# Side-chain chemistry at a minibinder interface with TmoT

A site that sets an exposed loop beside helices poses two chemical problems at once. The loop's backbone needs hydrogen-bond partners to replace the water it loses, while the surrounding mixture of apolar and charged side chains must be matched in shape and polarity. The response regulator TmoT from Bradyrhizobium presents such a site to a 66-residue minibinder.

Target sequence: MSFVRARTLGSKWRFRFRDKVEAPDLPTAKIVFVVDDNPSMLRGIGRLLREYGFASRLFETGNALLMDGGFDRALCLILDVNLSDGSGIELRHRLTDQGVDVPVIYITGNDNPATRMAAMASGCVAYLTKPFTAKSLMQPIEQLLAGAV

Starting binder: NVRIEIEDEGKQWRVRIYDADTGELLDENTIPKADAENGTLLIYEGDKYRLDKDGRVTPVSDEDLE

Folding the sequences together gives this model.
Amino acid sequence: MSFVRARTLGSKWRFRFRDKVEAPDLPTAKIVFVVDDNPSMLRGIGRLLREYGFASRLFETGNALLMDGGFDRALCLILDVNLSDGSGIELRHRLTDQGVDVPVIYITGNDNPATRMAAMASGCVAYLTKPFTAKSLMQPIEQLLAGAV
Amino acid sequence: NVRIEIEDEGKQWRVRIYDADTGELLDENTIPKADAENGTLLIYEGDKYRLDKDGRVTPVSDEDLE
């Protein structure tokens, strides 16, 4: 059994739209945690995740995520790089320091070489700039689910 | 509120988001045209837009998503 953990933009991805998802609507197995200080973005991502059969936990701040915990059920984290209470990249490092090893997808509206390099160095499965496509967000998430079988 | 402009760059679309009131460029990104051949969904600040193969952009309501 080989895992395809595509961190690069040029890797071949194995994507299955018609994968038989037996996941219930209940938040039990495919929870995606999202941190973004824009409530409309949180709601939009949450609805998109639900349409693909994923439960979500939505947070407006990095501190709210840290206080919640419960990462044992997390499939991945979607982190906005620029949060009202700090950097999503710094949040990722704090989680790593606490022993939380959950895959991360970054979203940013302020892409620059330093931010991109810092995000890549922190270890992420995707780095998305705004505006982004639904495919660009959901494809890595579905690949993580397929690898978790 | 935003205004979206699409520029044809050959093999990709350049998407520019402007503030509709001030005209300020807020964000921009590129999308390969291969990704838009069957239409693609753009997400910006929680709002959704369909970009078709001809470079046309239309708002999408949540009811239009399945």
């Amino acid at each position: 059994m080989s895992f395809v953990r595509a961190r690069t933009l040029g890797s071949k991805w194995r994507f299955r739209f018609r994968d038989k998802v037996e996941a219930p609507d209940l938040p039990t197995a495919k929870i995606v945690f999202v941190v973004d200080d824009n409530p409309s973005m949180l709601r939009g991502i949450g609805r998109l995740l639900r349409e693909y059969g994923f439960a979500s936990r939505l947070f407006e701040t990095g501190n709210a995520l840290l206080m919640d915990g419960g990462f044992d059920r997390a499939l991945c984290l979607i982190l906005d790089v620029n949060l009202s209470d700090g950097s999503g990249i710094e949040l990722r490092h704090r989680l790593t320091d606490q022993g939380v090893d959950v895959p991360v997808i970054y979203i940013t509206g302020n892409d620059n070489p330093a931010t991109r390099m810092a995000a890549m160095a922190s270890g992420c499965v995707a780095y998305l700039t705004k505006p982004f496509t639904a495919k660009s967000l959901m494809q890595p998430i579905e690949q993580l689910l397929a690898g978790a079988v | 509120n935003v205004r979206i402009e699409i520029e044809d760059e050959g093999k990709q679309w350049r998407v520019r988001i402007y503030d509709a009131d001030t005209g300020e460029l807020l964000d921009e990104n590129t999308i390969p045209k291969a990704d838009a051949e069957n239409g693609t969904l753009l997400i910006y600040e929680g709002d959704k837009y369909r970009l078709d193969k001809d470079g046309r952009v239309t708002p999408v309501s949540d009811e239009d998503l399945e």

Initially, the binder's fourth strand makes backbone hydrogen bonds with target Phe132 and Ala134, its second and third strands gather around target Pro131, and acidic residues pair with target Arg47, Lys130 and Lys135. Each mutant is made from, and compared with, the best design so far, called the incumbent. All structures and outcomes are computational predictions, assessed at the interface rather than measured.

## 1. Positions 35, 45 and 66

The first mutant has methionine in place of Asp35, arginine in place of Glu45 and phenylalanine in place of Glu66. On the binder's helix, Asp35 pairs with target Lys135; in its loops, Glu45 engages target Asn38 and Lys130, and Glu66 grazes target Glu51. The combination is predicted to impair binding, and no reliable pose emerges. Removing salt-bridging carboxylates may be responsible, though no substitution is isolated.

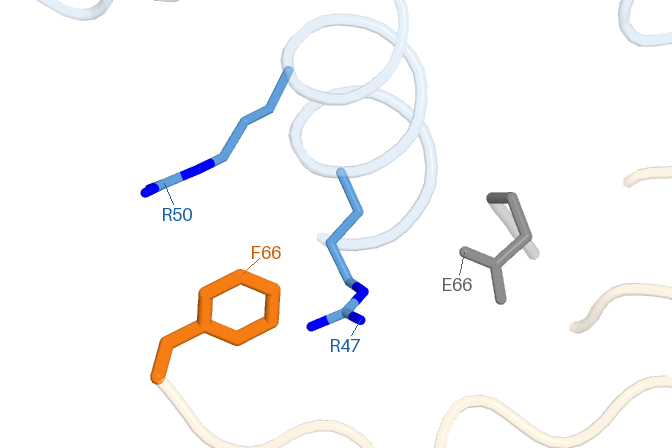
Phenylalanine (orange) in place of Glu66 (gray), laid onto the earlier pose, with target Arg47 and Arg50 in blue. Throughout, dashed lines are the polar contacts of just the one model drawn; the text counts only contacts that most of the models share.

## 2. Position 48

The fifth strand receives phenylalanine in place of Lys48, which scarcely reaches target Gly44. This is computed to be strongly favorable, and the mutant becomes the incumbent. The ring rests against target Gly44 and Leu48, while binder Ile43 gains contact with target Thr133 and Ala134. Glycine leaves a helix face exposed, which probably suits a broad apolar ring better than a flexible, charged chain.

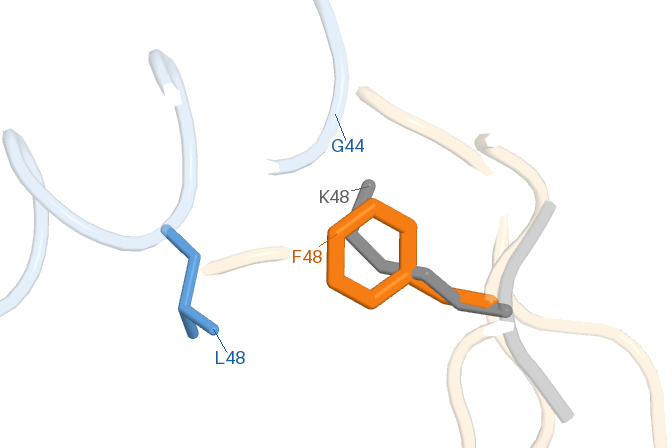
Phenylalanine in place of Lys48, with target Gly44 and Leu48.

## 3. Position 42

Tyrosine in place of Leu42 alters a fourth-strand residue lying against target Phe132. It is predicted to impair binding severely. The ring meets target Pro131 and Thr133 instead; binder Thr40 also reaches that threonine, and binder Ile43 loses its recently gained contacts. One possible cost is a hydroxyl brought into the interface without a hydrogen-bond partner.

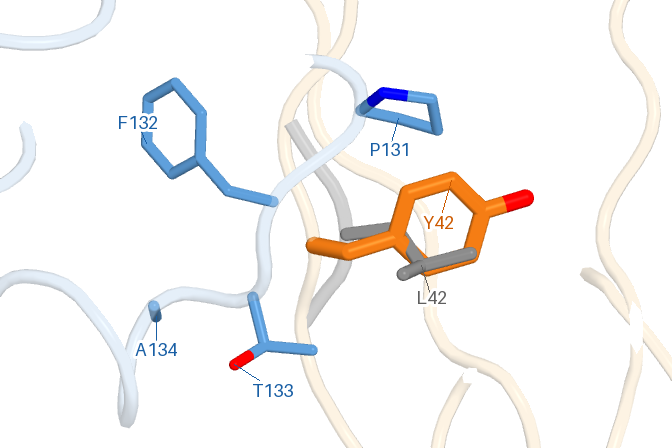
Tyrosine in place of Leu42, with target Pro131 through Ala134.

## 4. Position 43

This mutant carries alanine in place of Ile43, a fourth-strand residue that contacts target Phe132, Thr133 and Ala134. The computed effect is unfavorable. Packing and backbone bonding with Phe132 survive, but the other contacts vanish, the pose shifts, and binder Asp62 loses a backbone hydrogen bond to target Arg47. A methyl group seems too small to seat the strand.

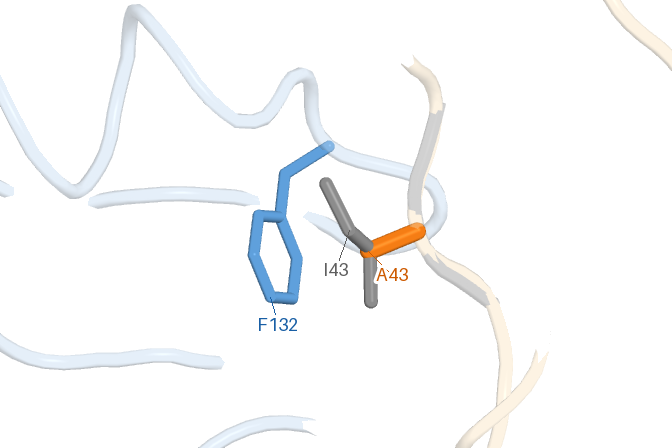
Alanine in place of Ile43 beside target Phe132, with the old binder laid onto the new pose.

## 5. Position 42

Next comes phenylalanine in place of Leu42, the neighbor of target Phe132. The substitution is predicted to improve binding and is carried forward. Like tyrosine, it covers target Pro131 and Thr133 at the expense of binder Ile43's contacts with target Thr133 and Ala134. Such similar packing suggests that the ring is useful and that tyrosine's hydroxyl is the liability.

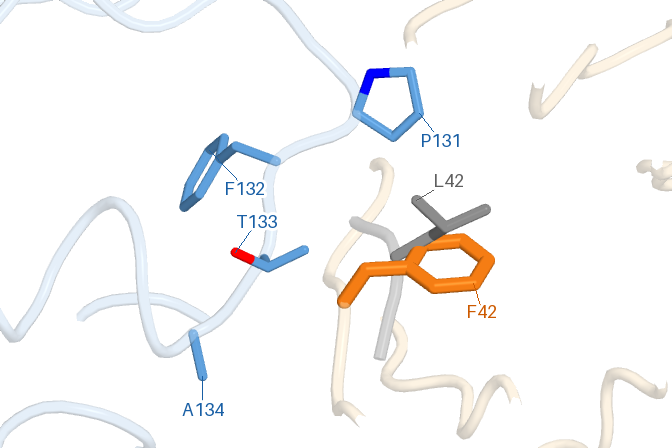
Phenylalanine in place of Leu42, with target Pro131 through Ala134.

## 6. Positions 17, 27 and 48

Three strands change, with methionine in place of Ile17, tyrosine in place of Asp27 and glutamine in place of Phe48. Ile17 leans on target Pro131, Asp27 skims target Gly109, Lys130 and Pro131, and Phe48 covers target Gly44. Together the substitutions are computed to be highly unfavorable, and the binder cannot be placed confidently. Losing the Phe48 ring is a plausible but unseparated cause.

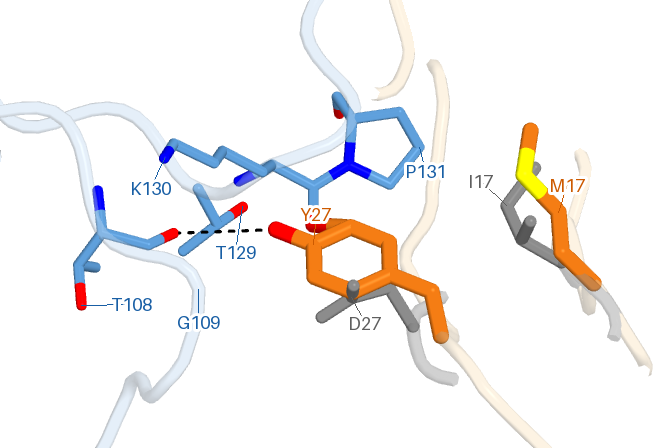
Tyrosine in place of Asp27 and methionine in place of Ile17, with target Gly109, Lys130 and Pro131.

## 7. Position 42

Glycine in place of Phe42 changes the residue covering target Pro131 and Thr133. Predicted binding is greatly impaired. Glycine only brushes target Phe132 and Thr133, and binder Tyr44 parts from target Lys130. The likely cost is lost apolar surface, perhaps compounded by a more flexible fourth strand.

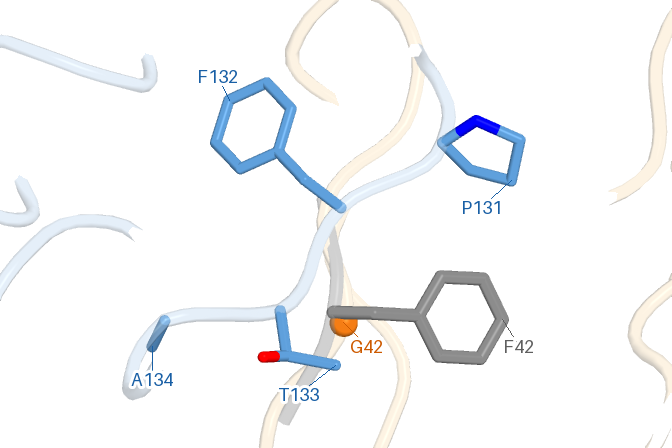
Glycine in place of Phe42, with target Pro131 through Ala134.

## 8. Position 45

A binder loop takes lysine in place of Glu45, which hydrogen-bonds to target Asn38. The charge reversal is computed to be unfavorable. Lysine makes only glancing contact with target Asn38, Ser40 and Met41. Although binder Ile43 regains target Ala134, this apparently does not repay the missing hydrogen bond.

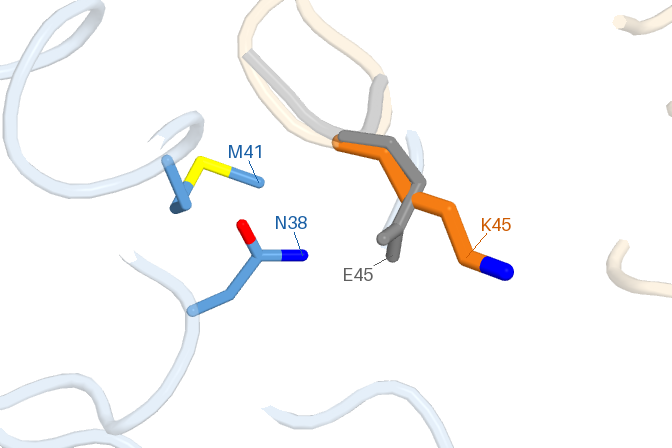
Lysine in place of Glu45 near target Asn38 and Met41, with the old binder laid onto the new pose.

## 9. Positions 27, 65 and 66

Here the binder has glutamate in place of Asp27, phenylalanine in place of Leu65 and histidine in place of Glu66. Asp27 borders target Gly109; in the binder's tail, Leu65 rests on target Arg47, and Glu66 grazes target Phe15, Arg16 and Glu51. The set is predicted to impair binding markedly. Glu27 presses on target Gly109, Phe65 spans target Arg47, Leu48 and Glu51, and His66 finds no lasting partner. The pose shifts, so the added contacts may compromise the overall fit.

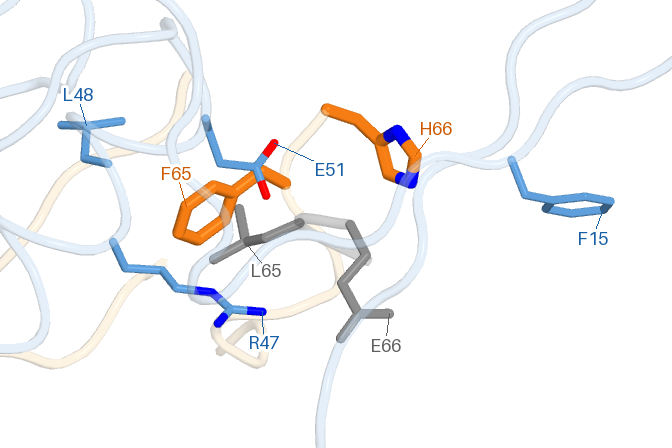
Phenylalanine in place of Leu65 and histidine in place of Glu66, with target Phe15, Arg47, Leu48 and Glu51.

## 10. Position 29

The third strand receives phenylalanine in place of Asn29, which hydrogen-bonds to the backbone of target Thr129 and Pro131 and to the threonine's side chain. The computed result is strongly unfavorable. The ring still contacts Pro131, but the bonds disappear and the pose moves. Binder Asp27 settles against that proline as binder Ile17 and Phe42 leave it. The amide probably holds the binder in register with the loop.

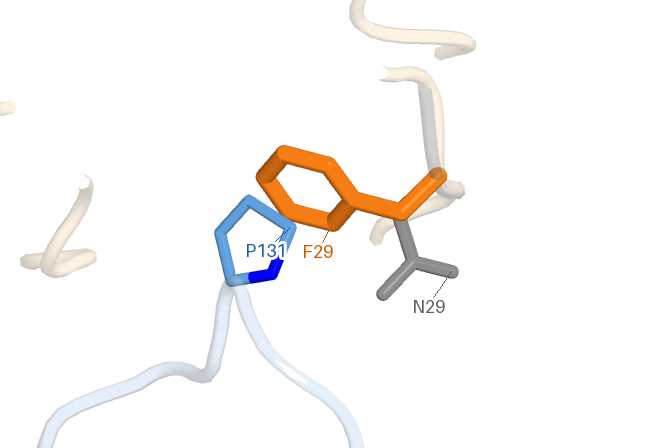
Phenylalanine in place of Asn29 beside target Pro131, with the old binder laid onto the new pose.

## 11. Position 27

Lysine in place of Asp27 reverses a third-strand charge that lightly touches target Gly109, Lys130 and Pro131. This is predicted to impair binding. The lysine lies against Gly109, and binder Tyr44 loses contact with target Lys130. Repulsion between the two lysines may contribute.

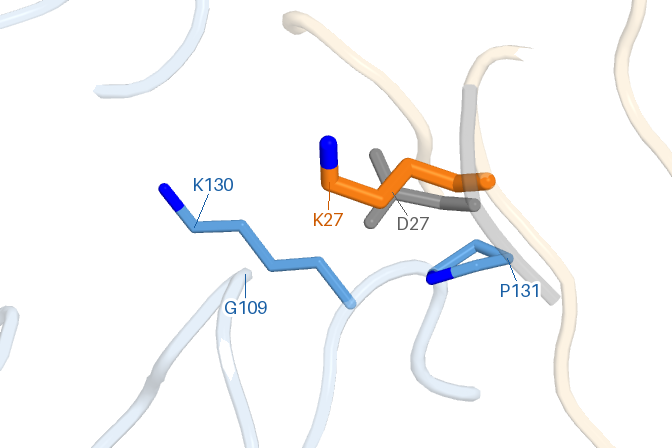
Lysine in place of Asp27, with target Gly109, Lys130 and Pro131.

## 12. Positions 28, 29 and 66

This mutant combines methionine in place of Glu28, glutamine in place of Asn29 and tyrosine in place of Glu66. Asn29 bonds to target Thr129 and Pro131, whereas Glu28 merely skims target Lys130 and Pro131, and Glu66 remains peripheral. A large impairment of binding is predicted. Met28 stays marginal, Tyr66 grazes target Arg50, and Gln29 keeps asparagine's contacts except the bond to the Thr129 backbone. The longer amide may fit poorly, although the other substitutions could share the blame.

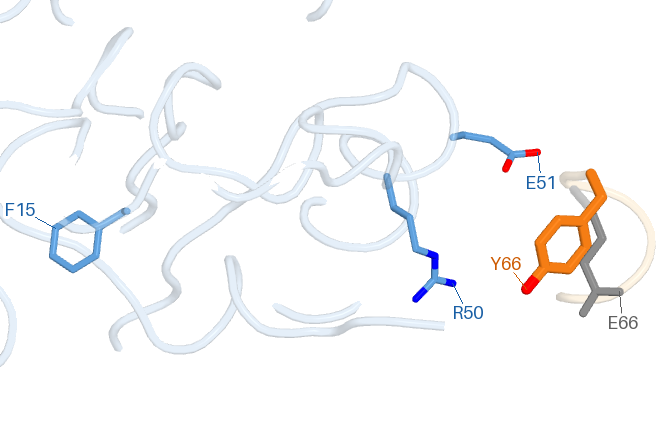
Tyrosine in place of Glu66, with target Phe15, Arg50 and Glu51.

## 13. Positions 31, 40 and 66

The substitutions are glycine in place of Ile31, isoleucine in place of Thr40 and glutamine in place of Glu66. Third-strand Ile31 sits against target Thr133, which fourth-strand Thr40 just reaches, and Glu66 brushes target Glu51. The mutant is computed to be very unfavorable and yields no dependable pose. Glycine could both remove packing and loosen the strand, but its share is uncertain.

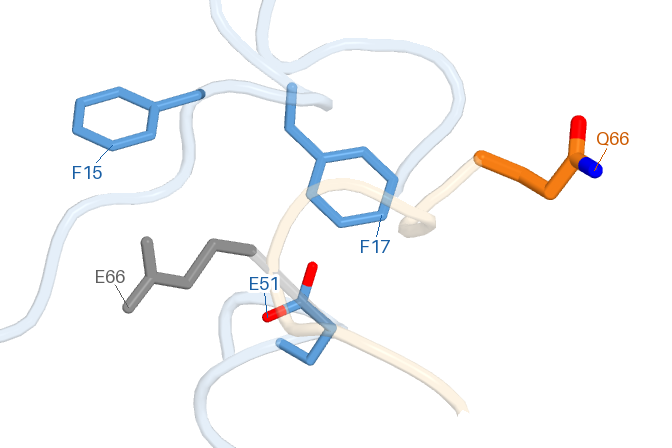
Glutamine in place of Glu66, laid onto the earlier pose, with target Phe15, Phe17 and Glu51.

## 14. Position 48

Leucine in place of Phe48 exchanges the ring over target Gly44 for a branched chain. The exchange is predicted to impair binding. The new side chain meets target Leu48 but no longer covers Gly44, suggesting that breadth matters here as well as hydrophobicity.

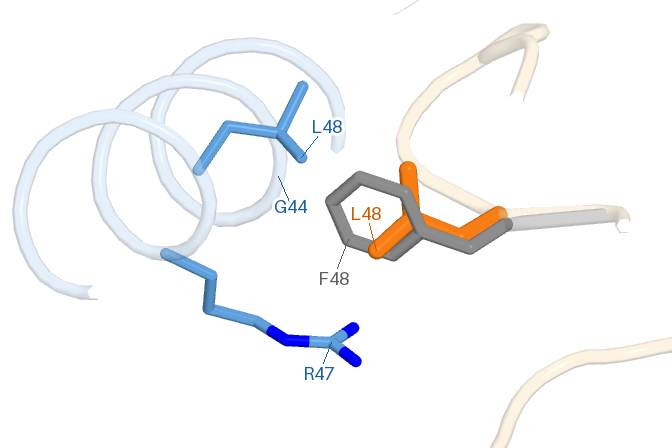
Leucine in place of Phe48, with target Gly44, Arg47 and Leu48.

## 15. Position 41

The fourth strand takes phenylalanine in place of Leu41, which engages target Ala134 through both side chain and backbone. Its computed effect is unfavorable. The backbone bond persists, but the ring contacts target Trp13 and Phe15 instead of Ala134. Leucine's local fit seems more valuable than these aromatic contacts.

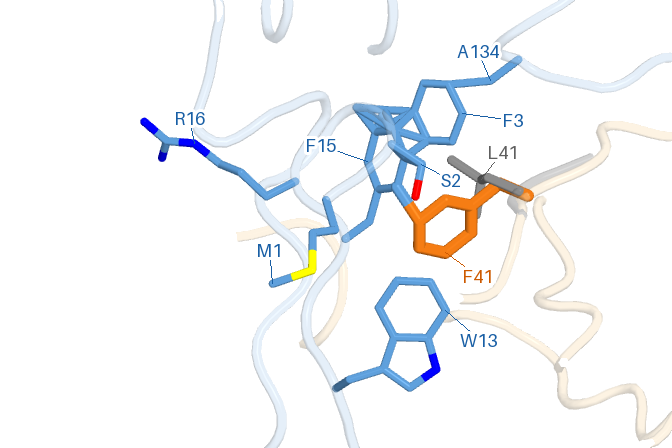
Phenylalanine in place of Leu41 near target Trp13, Phe15 and Ala134, with the old binder laid onto the new pose.

## 16. Position 43

Phenylalanine in place of Ile43 enlarges a residue now lying against target Met41 and Phe132. The mutant is predicted to bind less well. The ring keeps these partners and adds target Gly44 and Ile45, while binder Asp35 loses its packing against target Lys135. The contacts alone do not explain the result, though the ring may be too bulky.

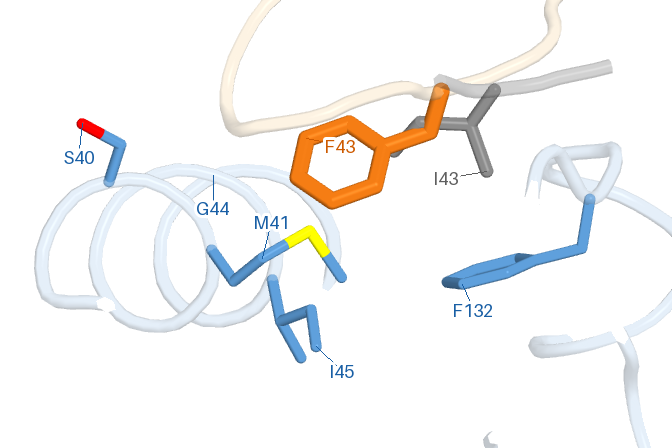
Phenylalanine in place of Ile43, with target Met41, Gly44, Ile45 and Phe132.

## 17. Positions 27, 28 and 66

This mutant has alanine in place of Asp27, glutamine in place of Glu28 and glutamine in place of Glu66. The first two acids skim target Lys130 and Pro131, and the third grazes target Phe15, Arg16 and Glu51. The combination is computed to be favorable and becomes the incumbent. Ala27 and Gln28 remain marginal, Gln66 has no stable partner, and binder Tyr44 loses target Lys130. These contacts offer no explanation; shedding unpaired charge at the rim may help, but no single substitution can be credited.

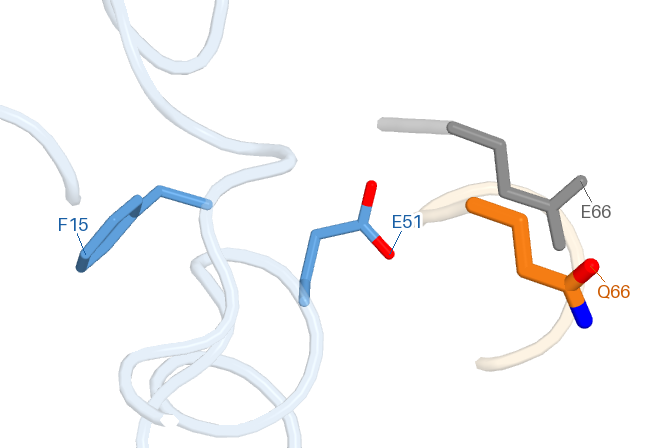
Glutamine in place of Glu66, with target Phe15 and Glu51.

## 18. Positions 28, 39 and 65

The binder receives arginine in place of Gln28, glutamate in place of Gly39 and phenylalanine in place of Leu65. Gln28 brushes target Lys130 and Pro131, loop residue Gly39 has no consistent contact, and Leu65 now only grazes target Arg47 and Glu51. The set is predicted to impair binding. Arg28 and Glu39 hardly engage, while Phe65 meets target Phe17, Arg47 and Glu51. The pose shifts and binder Asp62 loses its packing against that arginine, possibly through competition with the ring.

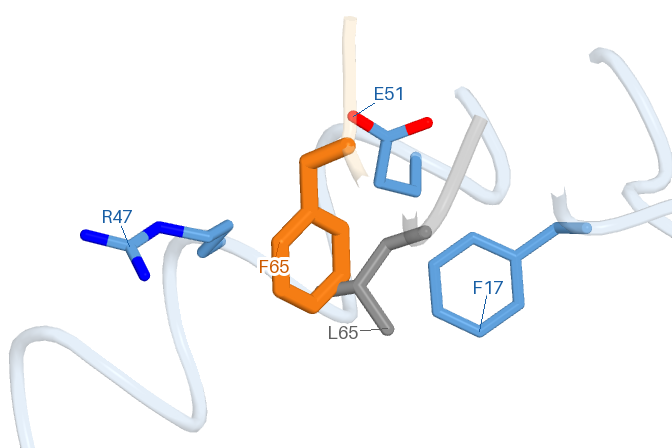
Phenylalanine in place of Leu65 near target Phe17, Arg47 and Glu51, with the old binder laid onto the new pose.

## What the predictions favor

The best design is mutant 17, which carries Ala27, Gln28, Phe42, Phe48 and Gln66. Its interface is confidently modelled, and its predicted binding is far better than that of the starting binder.

Final binder: NVRIEIEDEGKQWRVRIYDADTGELLAQNTIPKADAENGTLFIYEGDFYRLDKDGRVTPVSDEDLQ

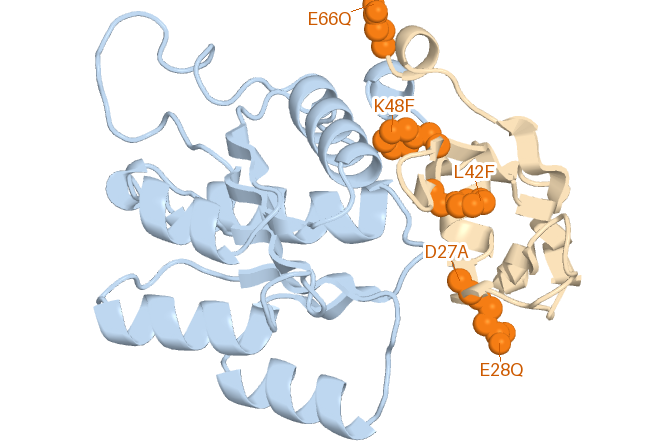
The final complex, with the target pale blue, the binder pale orange and side chains that differ from the start as orange spheres.

The predictions favor a fourth strand whose backbone bonds to target Phe132 and Ala134, with medium-sized aliphatic side chains at binder positions 41 and 43. Phenylalanine is preferred at binder position 48, over target Gly44 and Leu48, and at position 42, over target Pro131 and Thr133. Binder Ile17, Ile31 and Tyr44 complete the packing around this loop.

The favored polar partners are binder Asn29 for target Thr129 and Pro131, and binder Glu45 for target Asn38. Binder Asp35 and Asp62 retain salt bridges to target Lys135 and Arg47, though neither is tested alone. Neutral residues at binder positions 27, 28 and 66 are favored as a group.

Within the binder, the predictions disfavor tyrosine or glycine at 42, alanine at 43, leucine at 48, lysine at 27, 45 or 48, and phenylalanine at 29, 41 or 43. An added ring appears useful where it covers open apolar surface, and costly where it displaces hydrogen bonds or a side chain that already fits.